The antibody in this study covers a patch of its target built mainly from one helix and the loop that follows it, where acidic, basic, polar and aromatic side chains sit close together. The target is a glycosyltransferase 2-like domain-containing protein from Streptococcus, and the sequence used may be only one domain of it. Every structure and every outcome below was computed; nothing was measured in a laboratory.

Target: MIYQDVVIVIPAFEPDQRMLELLRDIRARESKPFEIVLVDDGSGPAYETLFAEAKEKYACHLLTHAENKGKGRALKTAISYILEHLSQAKGLLPSILMVSTPMKIHLNVWMNF

Starting antibody, heavy and light variable domains: VH: EVQLVESGGGLVQPGGSLRLSCAASGFTDDVYSMHWVRQAPGKGLEWVGWIMTNTGSTDYADSVKGRFTISADTSKNTAYLQMNSLRAEDTAVYYCARGYLGLKYWGQGTLVTVSS VL: DIQMTQSPSSLSASVGDRVTITCRASQDIGWALAWYQQKPGKAPKLLIYSADSLQSGVPSRFSGSGSGTDFTLTISSLQPEDFATYYCQQSYRGVYTFGQGTKVEIK

A model of the two together, with the target as the first chain:
């Protein structure tokens, strides 16, 4: 079985290095790699290098909005991507753990379904 | 009835550019992804990329990354494939395709020939 | 990219034969595999998705099996209209790769 039981969704708008620190902490603490869907919620061209680093160094799926649409829409964007490109059709849907703060998130707060 | 129709194929010189269109009609499902798949004459199928029309997110095969761009105009139910820096090996029939857990719907294809 | 290798590249069989085509992925892809049929001059037609799920309208003589790295398409009783080229396709993690194809010829 190659698909994950949990997908981490991280909406980000105009992030700083704390986003990379969060991703580093997630990858350093996990016993099994999670799928991470990172949504750039319209941060703009000035942030392209930061998001490219996140994608390349920490193996994130990067989705980008043309403009800021808020955390709810970022979650809908991620769910659409997960359903069409990350999920398997064996009647199993991943648990989605949304990380909505700029602060570091403890891995122990993810949920199973 | 559902339909995908490609257009814009033709003859172009190496290094040139060409834009393909894929017009969708009759779809009532919640599938947002549109794919481009190509087939060189006498060869197998090669995935080119997809766009999610609800967000504009894209992904591409390594062979075309940096040269090809997929876009969409949702008001026209149309996806586009912009092909730049074309090479002889880009000669193929280009299909657009749509599907959720497999590509259920395909257009008829449009031929792109890259030759001097 | 994940490579998909089909075997055989071509085969000849008689009407009524059981035909088996295999597809091997270069890494574990779970059930993220589809099978397509293509006839000359036509677009591909989806037969099987999610490794073993039969697409609506596809005859029940077609079946798929496997998971992980090794997958099989089976035609239980070959019919004259099954003369075509067959492709597998992986869709693991949003990247799509086709096998090189298997041409099925009727003896």
């Amino acid at each position: 079985m190659i698909y994950q039981d949990v997908v981490i969704v991280i909406p980000a708008f105009e992030p700083d290095q704390r986003m990379l620190e969060l991703l580093r902490d997630i990858r350093a603490r996990e016993s099994k790699p999670f799928e991470i869907v990172l949504v750039d919620d319209g941060s703009g061209p000035a942030y392209e290098t930061l998001f490219a680093e996140a994608k390349e160094k920490y193996a994130c799926h990067l989705l980008t909005h043309a403009e800021n649409k808020g955390k709810g829409r970022a979650l809908k964007t991620a769910i659409s991507y997960i359903l069409e490109h990350l999920s398997q059709a064996k009647g199993l849907l991943p648990s989605i753990l949304m990380v909505s703060t700029p602060m570091k998130i403890h891995l122990n707060v993810w949920m199973n379904f | 009835e559902v339909q995908l129709v490609e257009s814009g194929g033709g003859l172009v010189q190496p290094g040139g550019s060409l834009r393909l269109s894929c017009a969708a009609s009759g779809f009532t499902d919640d599938v947002y992804s549109m794919h481009w798949v190509r087939q060189a004459p006498g060869k197998g199928l090669e995935w080119v990329g997809w766009i999610m029309t609800n967000t504009g997110s894209t992904d591409y095969a390594d062979s075309v990354k940096g040269r090809f761009t997929i876009s969409a105009d949702t008001s026209k139910n149309t996806a586009y494939l912009q092909m730049n820096s074309l090479r002889a090996e880009d000669t193929a029939v280009y299909y657009c395709a749509r599907g959720y857990l497999g590509l259920k719907y395909w257009g008829q294809g449009t031929l792109v020939t890259v030759s001097s | 990219d994940i490579q998909m290798t089909q075997s055989p590249s071509s085969l000849s069989a008689s009407v009524g034969d059981r035909v088996t085509i295999t597809c091997r992925a270069s890494q574990d892809i779970g059930w993220a595999l589809a099978w397509y049929q293509q006839k000359p001059g036509k677009a591909p037609k989806l037969l099987i998705y999610s490794a073993d799920s039969l697409q609506s309208g596809v005859p029940s003589r077609f079946s798929g099996s496997g998971s992980g790295t090794d997958f099989t398409l089976t035609i239980s009783s070959l019919q004259p209209e099954d003369f075509a080229t067959y492709y597998c396709q992986q869709s693991y993690r949003g990247v799509y790769t086709f096998g090189q194809g298997t041409k099925v010829e009727i003896k």

Residues are numbered sequentially along each chain shown. Antibody residues are always called heavy or light; the others belong to the target.

In the starting model, heavy W50 and M52 lay against Y81 and H85, and heavy N54 hydrogen-bonded to S80. Heavy S33 hydrogen-bonded to E84 and H85, and heavy Y100 packed against E84. On the light chain, D52 paired with K90, R93 paired with E35, and Y96 both hydrogen-bonded to and stacked against H85. This was the first current lead.

### Step 1: heavy L101G, light A32L, light Y92F

Heavy L101, in CDR-H3, and light Y92, in CDR-L3, had no steady contact with the target. Light A32, in CDR-L1, only grazed Q88. The three changes together ranked far lower, and the current lead stayed. The model offered no reliable placement for the new side chains. The larger leucine may have crowded a tight spot at light 32, but the step cannot separate the three effects.

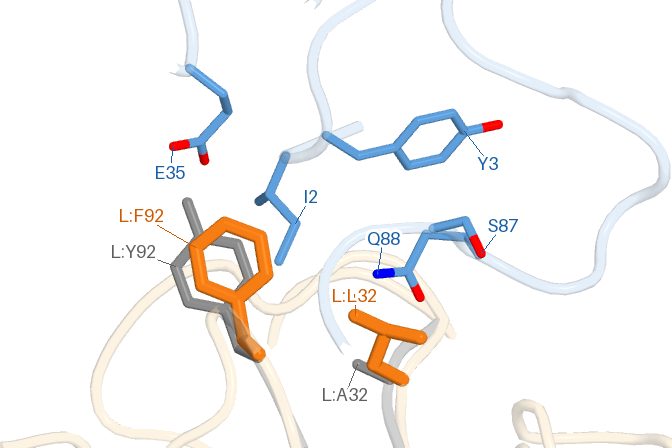
Light A32L and Y92F, laid onto the earlier design's pose, with target residues I2, Y3, E35, S87 and Q88; old side chains are gray, new ones orange and target residues blue. Each close-up shows one of several predicted models, with close polar atoms joined by dashes; the text counts only contacts that most of the models share.

### Step 2: light I29M

Light I29, in CDR-L1, made only a glancing contact with Q88. Replaced by methionine, it was predicted to bind worse, and the lead was kept. No dependable pose came with the variant. Both side chains are hydrophobic, and the contacts do not explain the loss.

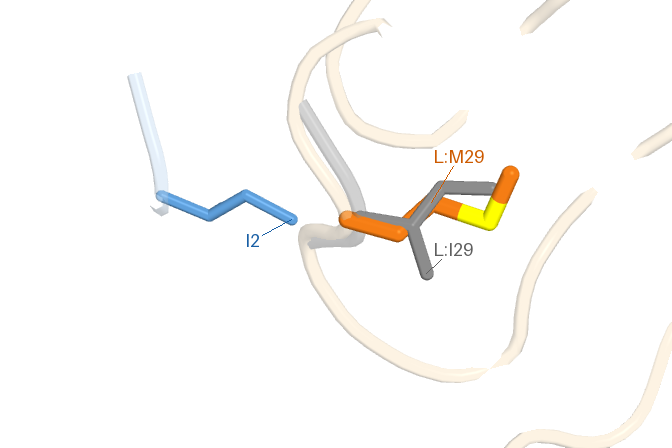
Light I29M, laid onto the earlier design's pose, with target residue I2.

### Step 3: light D28G, light G30T, light Y96E

Light D28 touched M1 lightly, and light G30 had no steady contact. Light Y96, in CDR-L3, hydrogen-bonded to H85 and packed on it. This combination was strongly disfavored by the calculation, so the lead did not change. Its interface could not be modelled with confidence. Glutamate lacks the aromatic ring of Y96 and would bring negative charge near E84, a likely but unisolated part of the problem.

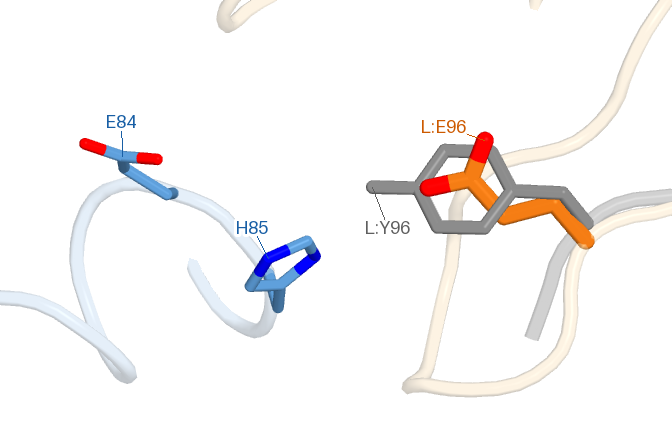
Light Y96E, laid onto the earlier design's pose, with target residues E84 and H85.

### Step 4: light A32S

Here light A32, the residue grazing Q88, was changed alone, to a side chain of similar size carrying a hydroxyl. The modelled interaction became far weaker, and the lead stood. Again there was no trustworthy pose to read. Serine's added polarity may not suit this position, though so slight a target contact cannot account for so large a drop.

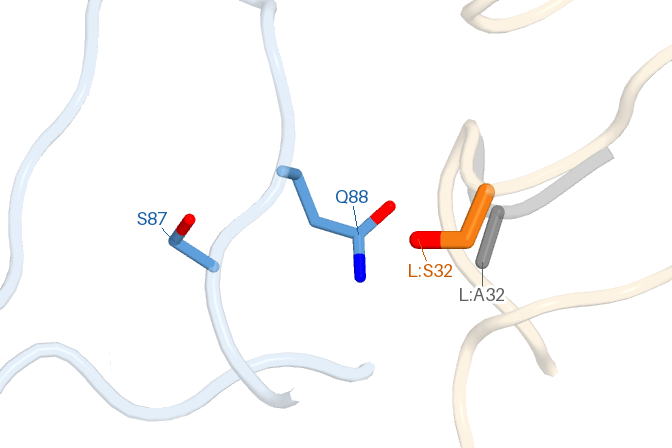
Light A32S, laid onto the earlier design's pose, with target residues S87 and Q88.

### Step 5: heavy M52L

Heavy M52, in CDR-H2, packed across S80, Y81 and H85. With leucine in its place the design ranked far lower and was set aside. The variant's contacts could not be assigned reliably. Since both residues are hydrophobic, shape is the likelier issue: methionine is long and unbranched, leucine shorter and forked.

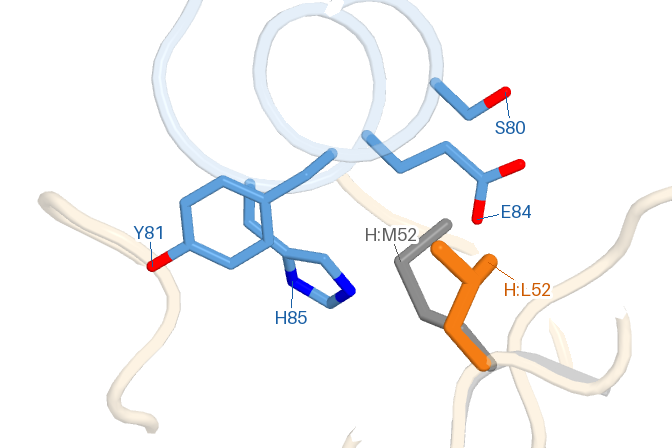
Heavy M52L, laid onto the earlier design's pose, with target residues S80, Y81, E84 and H85.

### Step 6: heavy N54G

Heavy N54, also in CDR-H2, hydrogen-bonded to S80. The change to glycine was predicted to bind much worse, leaving the lead as it was. No firm pose emerged, but glycine has no side chain with which to replace that hydrogen bond, which probably contributed.

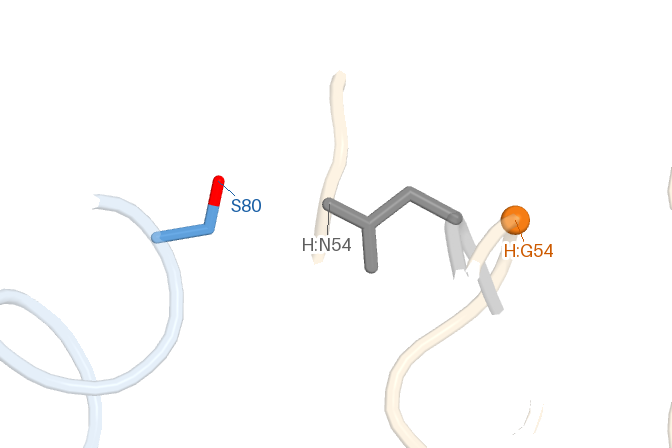
Heavy N54G, laid onto the earlier design's pose, with target residue S80.

### Step 7: light Y96I

Light Y96, still hydrogen-bonded to and packed on H85, was now changed by itself. Isoleucine was heavily disfavored, and tyrosine remained in the lead. The model did not settle on a believable interface. Isoleucine keeps hydrophobic bulk but has neither an aromatic ring nor a hydroxyl, so greasiness alone was probably not enough beside H85.

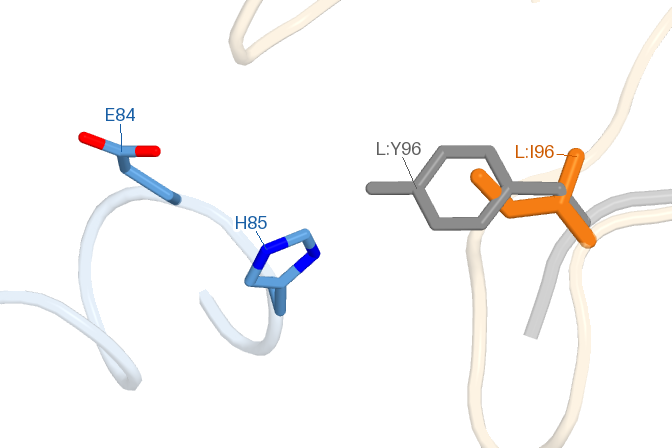
Light Y96I, laid onto the earlier design's pose, with target residues E84 and H85.

### Step 8: heavy Y100K, light S91T, light G94I

Heavy Y100, in CDR-H3, packed on E84. Light S91 skimmed H85, and light G94 shared a backbone-to-backbone hydrogen bond with H85. Together the changes ranked far lower, and none was carried forward. The new contacts could not be pinned down. Lysine's charge could in principle suit E84, so the bulky isoleucine at light 94 may have been the obstacle, but nothing here isolates it.

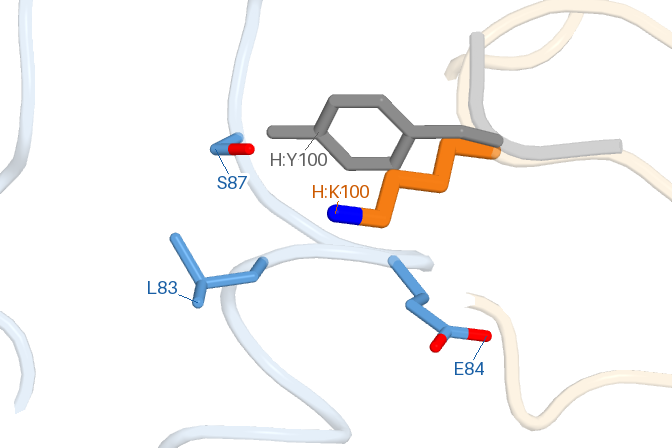
Heavy Y100K, laid onto the earlier design's pose, with target residues L83, E84 and S87.

### Step 9: heavy Y100T, heavy L101S, light S91R

The same two contact positions were changed again: heavy Y100, packed on E84, and light S91, skimming H85. Heavy L101, with no steady contact, changed too. This trio ranked far higher and became the current lead.

The modelled pose shifted. Heavy T100 packed on L83 and E84, heavy S101 still had no steady contact, and light R91 formed a salt bridge with E84. Unchanged residues also gained contacts: heavy D30 paired with R73 and K76, and heavy V31 packed on K76. In exchange, heavy Y32 and S33 lost their hydrogen bonds to E84. The new pairings of opposite charges plausibly helped, but credit cannot be divided among the three changes.

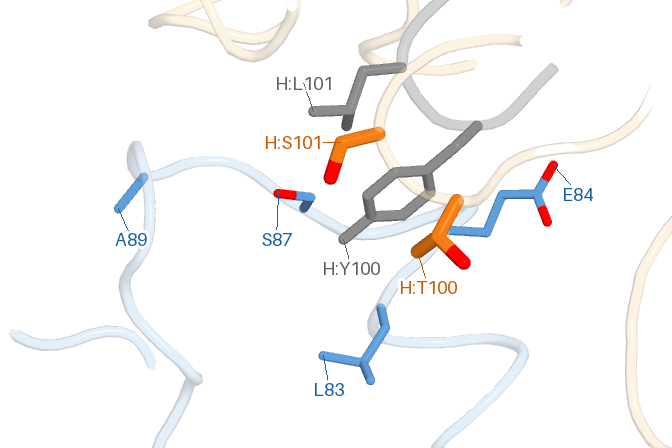
Heavy Y100T and L101S, with target residues L83, E84, S87 and A89.

### Step 10: heavy M52I

In the shifted pose, heavy M52 packed on T77 and Y81. Isoleucine there made the modelled interaction far weaker, so methionine was retained. No secure contacts could be read for the variant. As with leucine, a branched side chain replaced a long, flexible one, which suggests that hydrophobicity by itself does not satisfy this position.

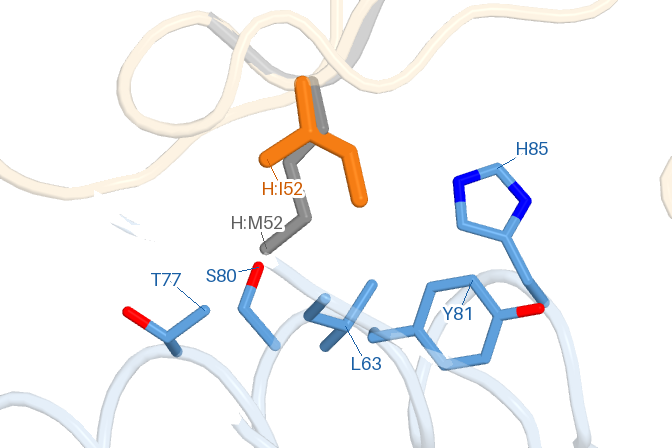
Heavy M52I, laid onto the earlier design's pose, with target residues L63, T77, S80, Y81 and H85.

### Step 11: heavy V31Y, heavy W50Y, heavy G99K

Heavy V31, in CDR-H1, packed on K76 and S80, and its backbone hydrogen-bonded to S80. Heavy W50 packed on H85, while heavy G99 brushed E84. The combination was predicted to bind far worse and was dropped. It yielded no convincing interface. Extra bulk at heavy 31 and 99 may have disturbed the fit, but the three effects remain entangled.

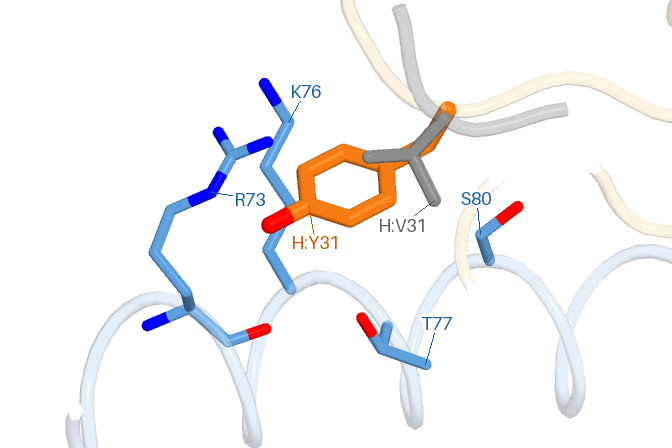
Heavy V31Y, laid onto the earlier design's pose, with target residues R73, K76, T77 and S80.

### Step 12: heavy S57W, heavy G99Y, light G30P

Heavy S57, at the end of CDR-H2, lightly touched L62 and L63. Heavy G99 brushed E84, and light G30 brushed Q88. All three changes together were strongly disfavored, and the lead held. Their contacts could not be modelled confidently. Two small residues had become large aromatic ones, so crowding is a reasonable suspicion, though not a proven one.

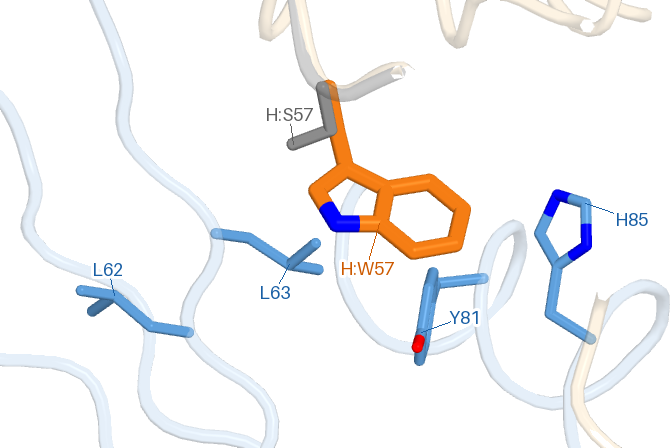
Heavy S57W, laid onto the earlier design's pose, with target residues L62, L63, Y81 and H85.

### Step 13: heavy N54T

In the current lead, heavy N54 hydrogen-bonded to T77 rather than S80. Threonine ranked lower, and asparagine was kept. The new side chain made only faint contact with H65 and T77, and light R93 lost its hydrogen bond to the backbone of L86. Threonine is polar too, but it is shorter and lacks asparagine's amide, which may be why the hydrogen bond was not replaced.

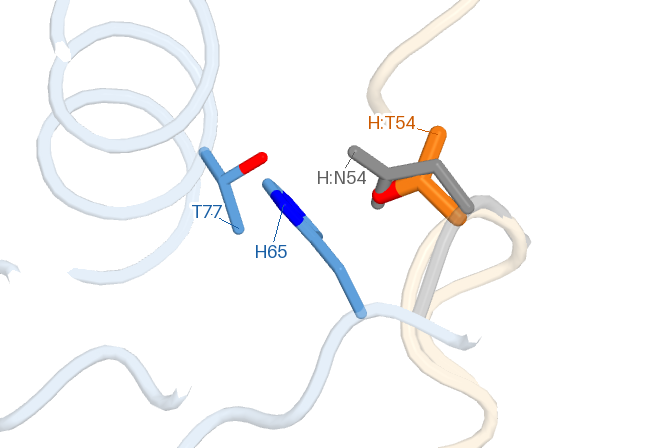
Heavy N54T, with target residues H65 and T77.

### Step 14: heavy S57T

Heavy S57, lightly touching L62 and L63, was changed alone. The threonine variant ranked higher and became the current lead. Heavy T57 now packed on L63, probably because its extra methyl group offers the leucine more hydrophobic surface. Elsewhere, light R93 exchanged its hydrogen bond to the backbone of L86 for one to the backbone of S87, and light Y92 no longer packed on Q88.

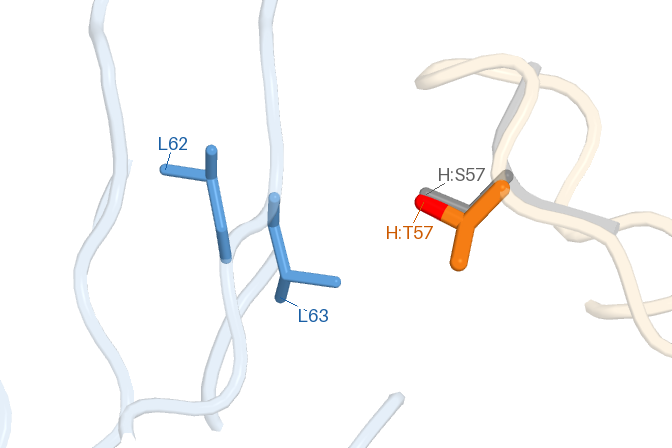
Heavy S57T, with target residues L62 and L63.

### Step 15: heavy G99N, light W31Y, light Y96T

Heavy G99 brushed E84, and light W31 packed on K90. Light Y96 hydrogen-bonded to H85 and to the backbone of E84, and packed on H85. The calculation placed this trio far lower, and the lead was unchanged. No pose could be relied upon. Threonine keeps a hydroxyl but loses the ring of Y96, a likely contributor among three changes.

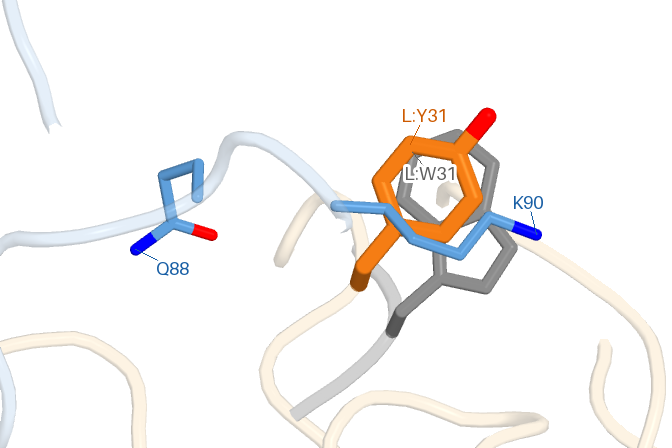
Light W31Y, with target residues Q88 and K90.

### The overall best

The best design was the one from step 14, which combined heavy Y100T, L101S and S57T with light S91R. It ranked far higher than the starting antibody, and its predicted interface is moderately confident.

Final antibody, heavy and light variable domains: VH: EVQLVESGGGLVQPGGSLRLSCAASGFTDDVYSMHWVRQAPGKGLEWVGWIMTNTGTTDYADSVKGRFTISADTSKNTAYLQMNSLRAEDTAVYYCARGTSGLKYWGQGTLVTVSS VL: DIQMTQSPSSLSASVGDRVTITCRASQDIGWALAWYQQKPGKAPKLLIYSADSLQSGVPSRFSGSGSGTDFTLTISSLQPEDFATYYCQQRYRGVYTFGQGTKVEIK

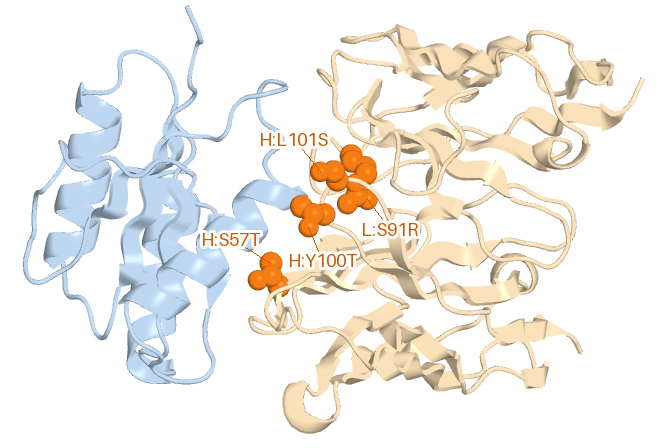
The whole final complex, with the target pale blue, the antibody pale orange and the side chains that differ from the start shown as orange spheres.

### What this target wants from a binder

The predictions favor matching the target's charges. In the final model, heavy D30 faces R73 and K76, light D52 faces K90, light R91 faces E84, and light R93 faces E35. The value of R91 was never tested apart from its companions.

Beside H85, light 96 wants tyrosine: isoleucine failed alone, and glutamate and threonine failed in combinations. Heavy 52 wants methionine, since leucine and isoleucine each ranked far lower. Heavy 54 wants asparagine, whose hydrogen bond neither glycine nor threonine replaced. Heavy 57 favors threonine, a modest gain in size against L63; tryptophan there fared badly, but only in company.

Light 32 is best left as alanine and light 29 as isoleucine, even though both barely meet the target. More tentatively, heavy G99 is best left small, since lysine, tyrosine and asparagine all appeared in failed combinations. Heavy W50 and light W31 are also best kept, though neither was tested alone.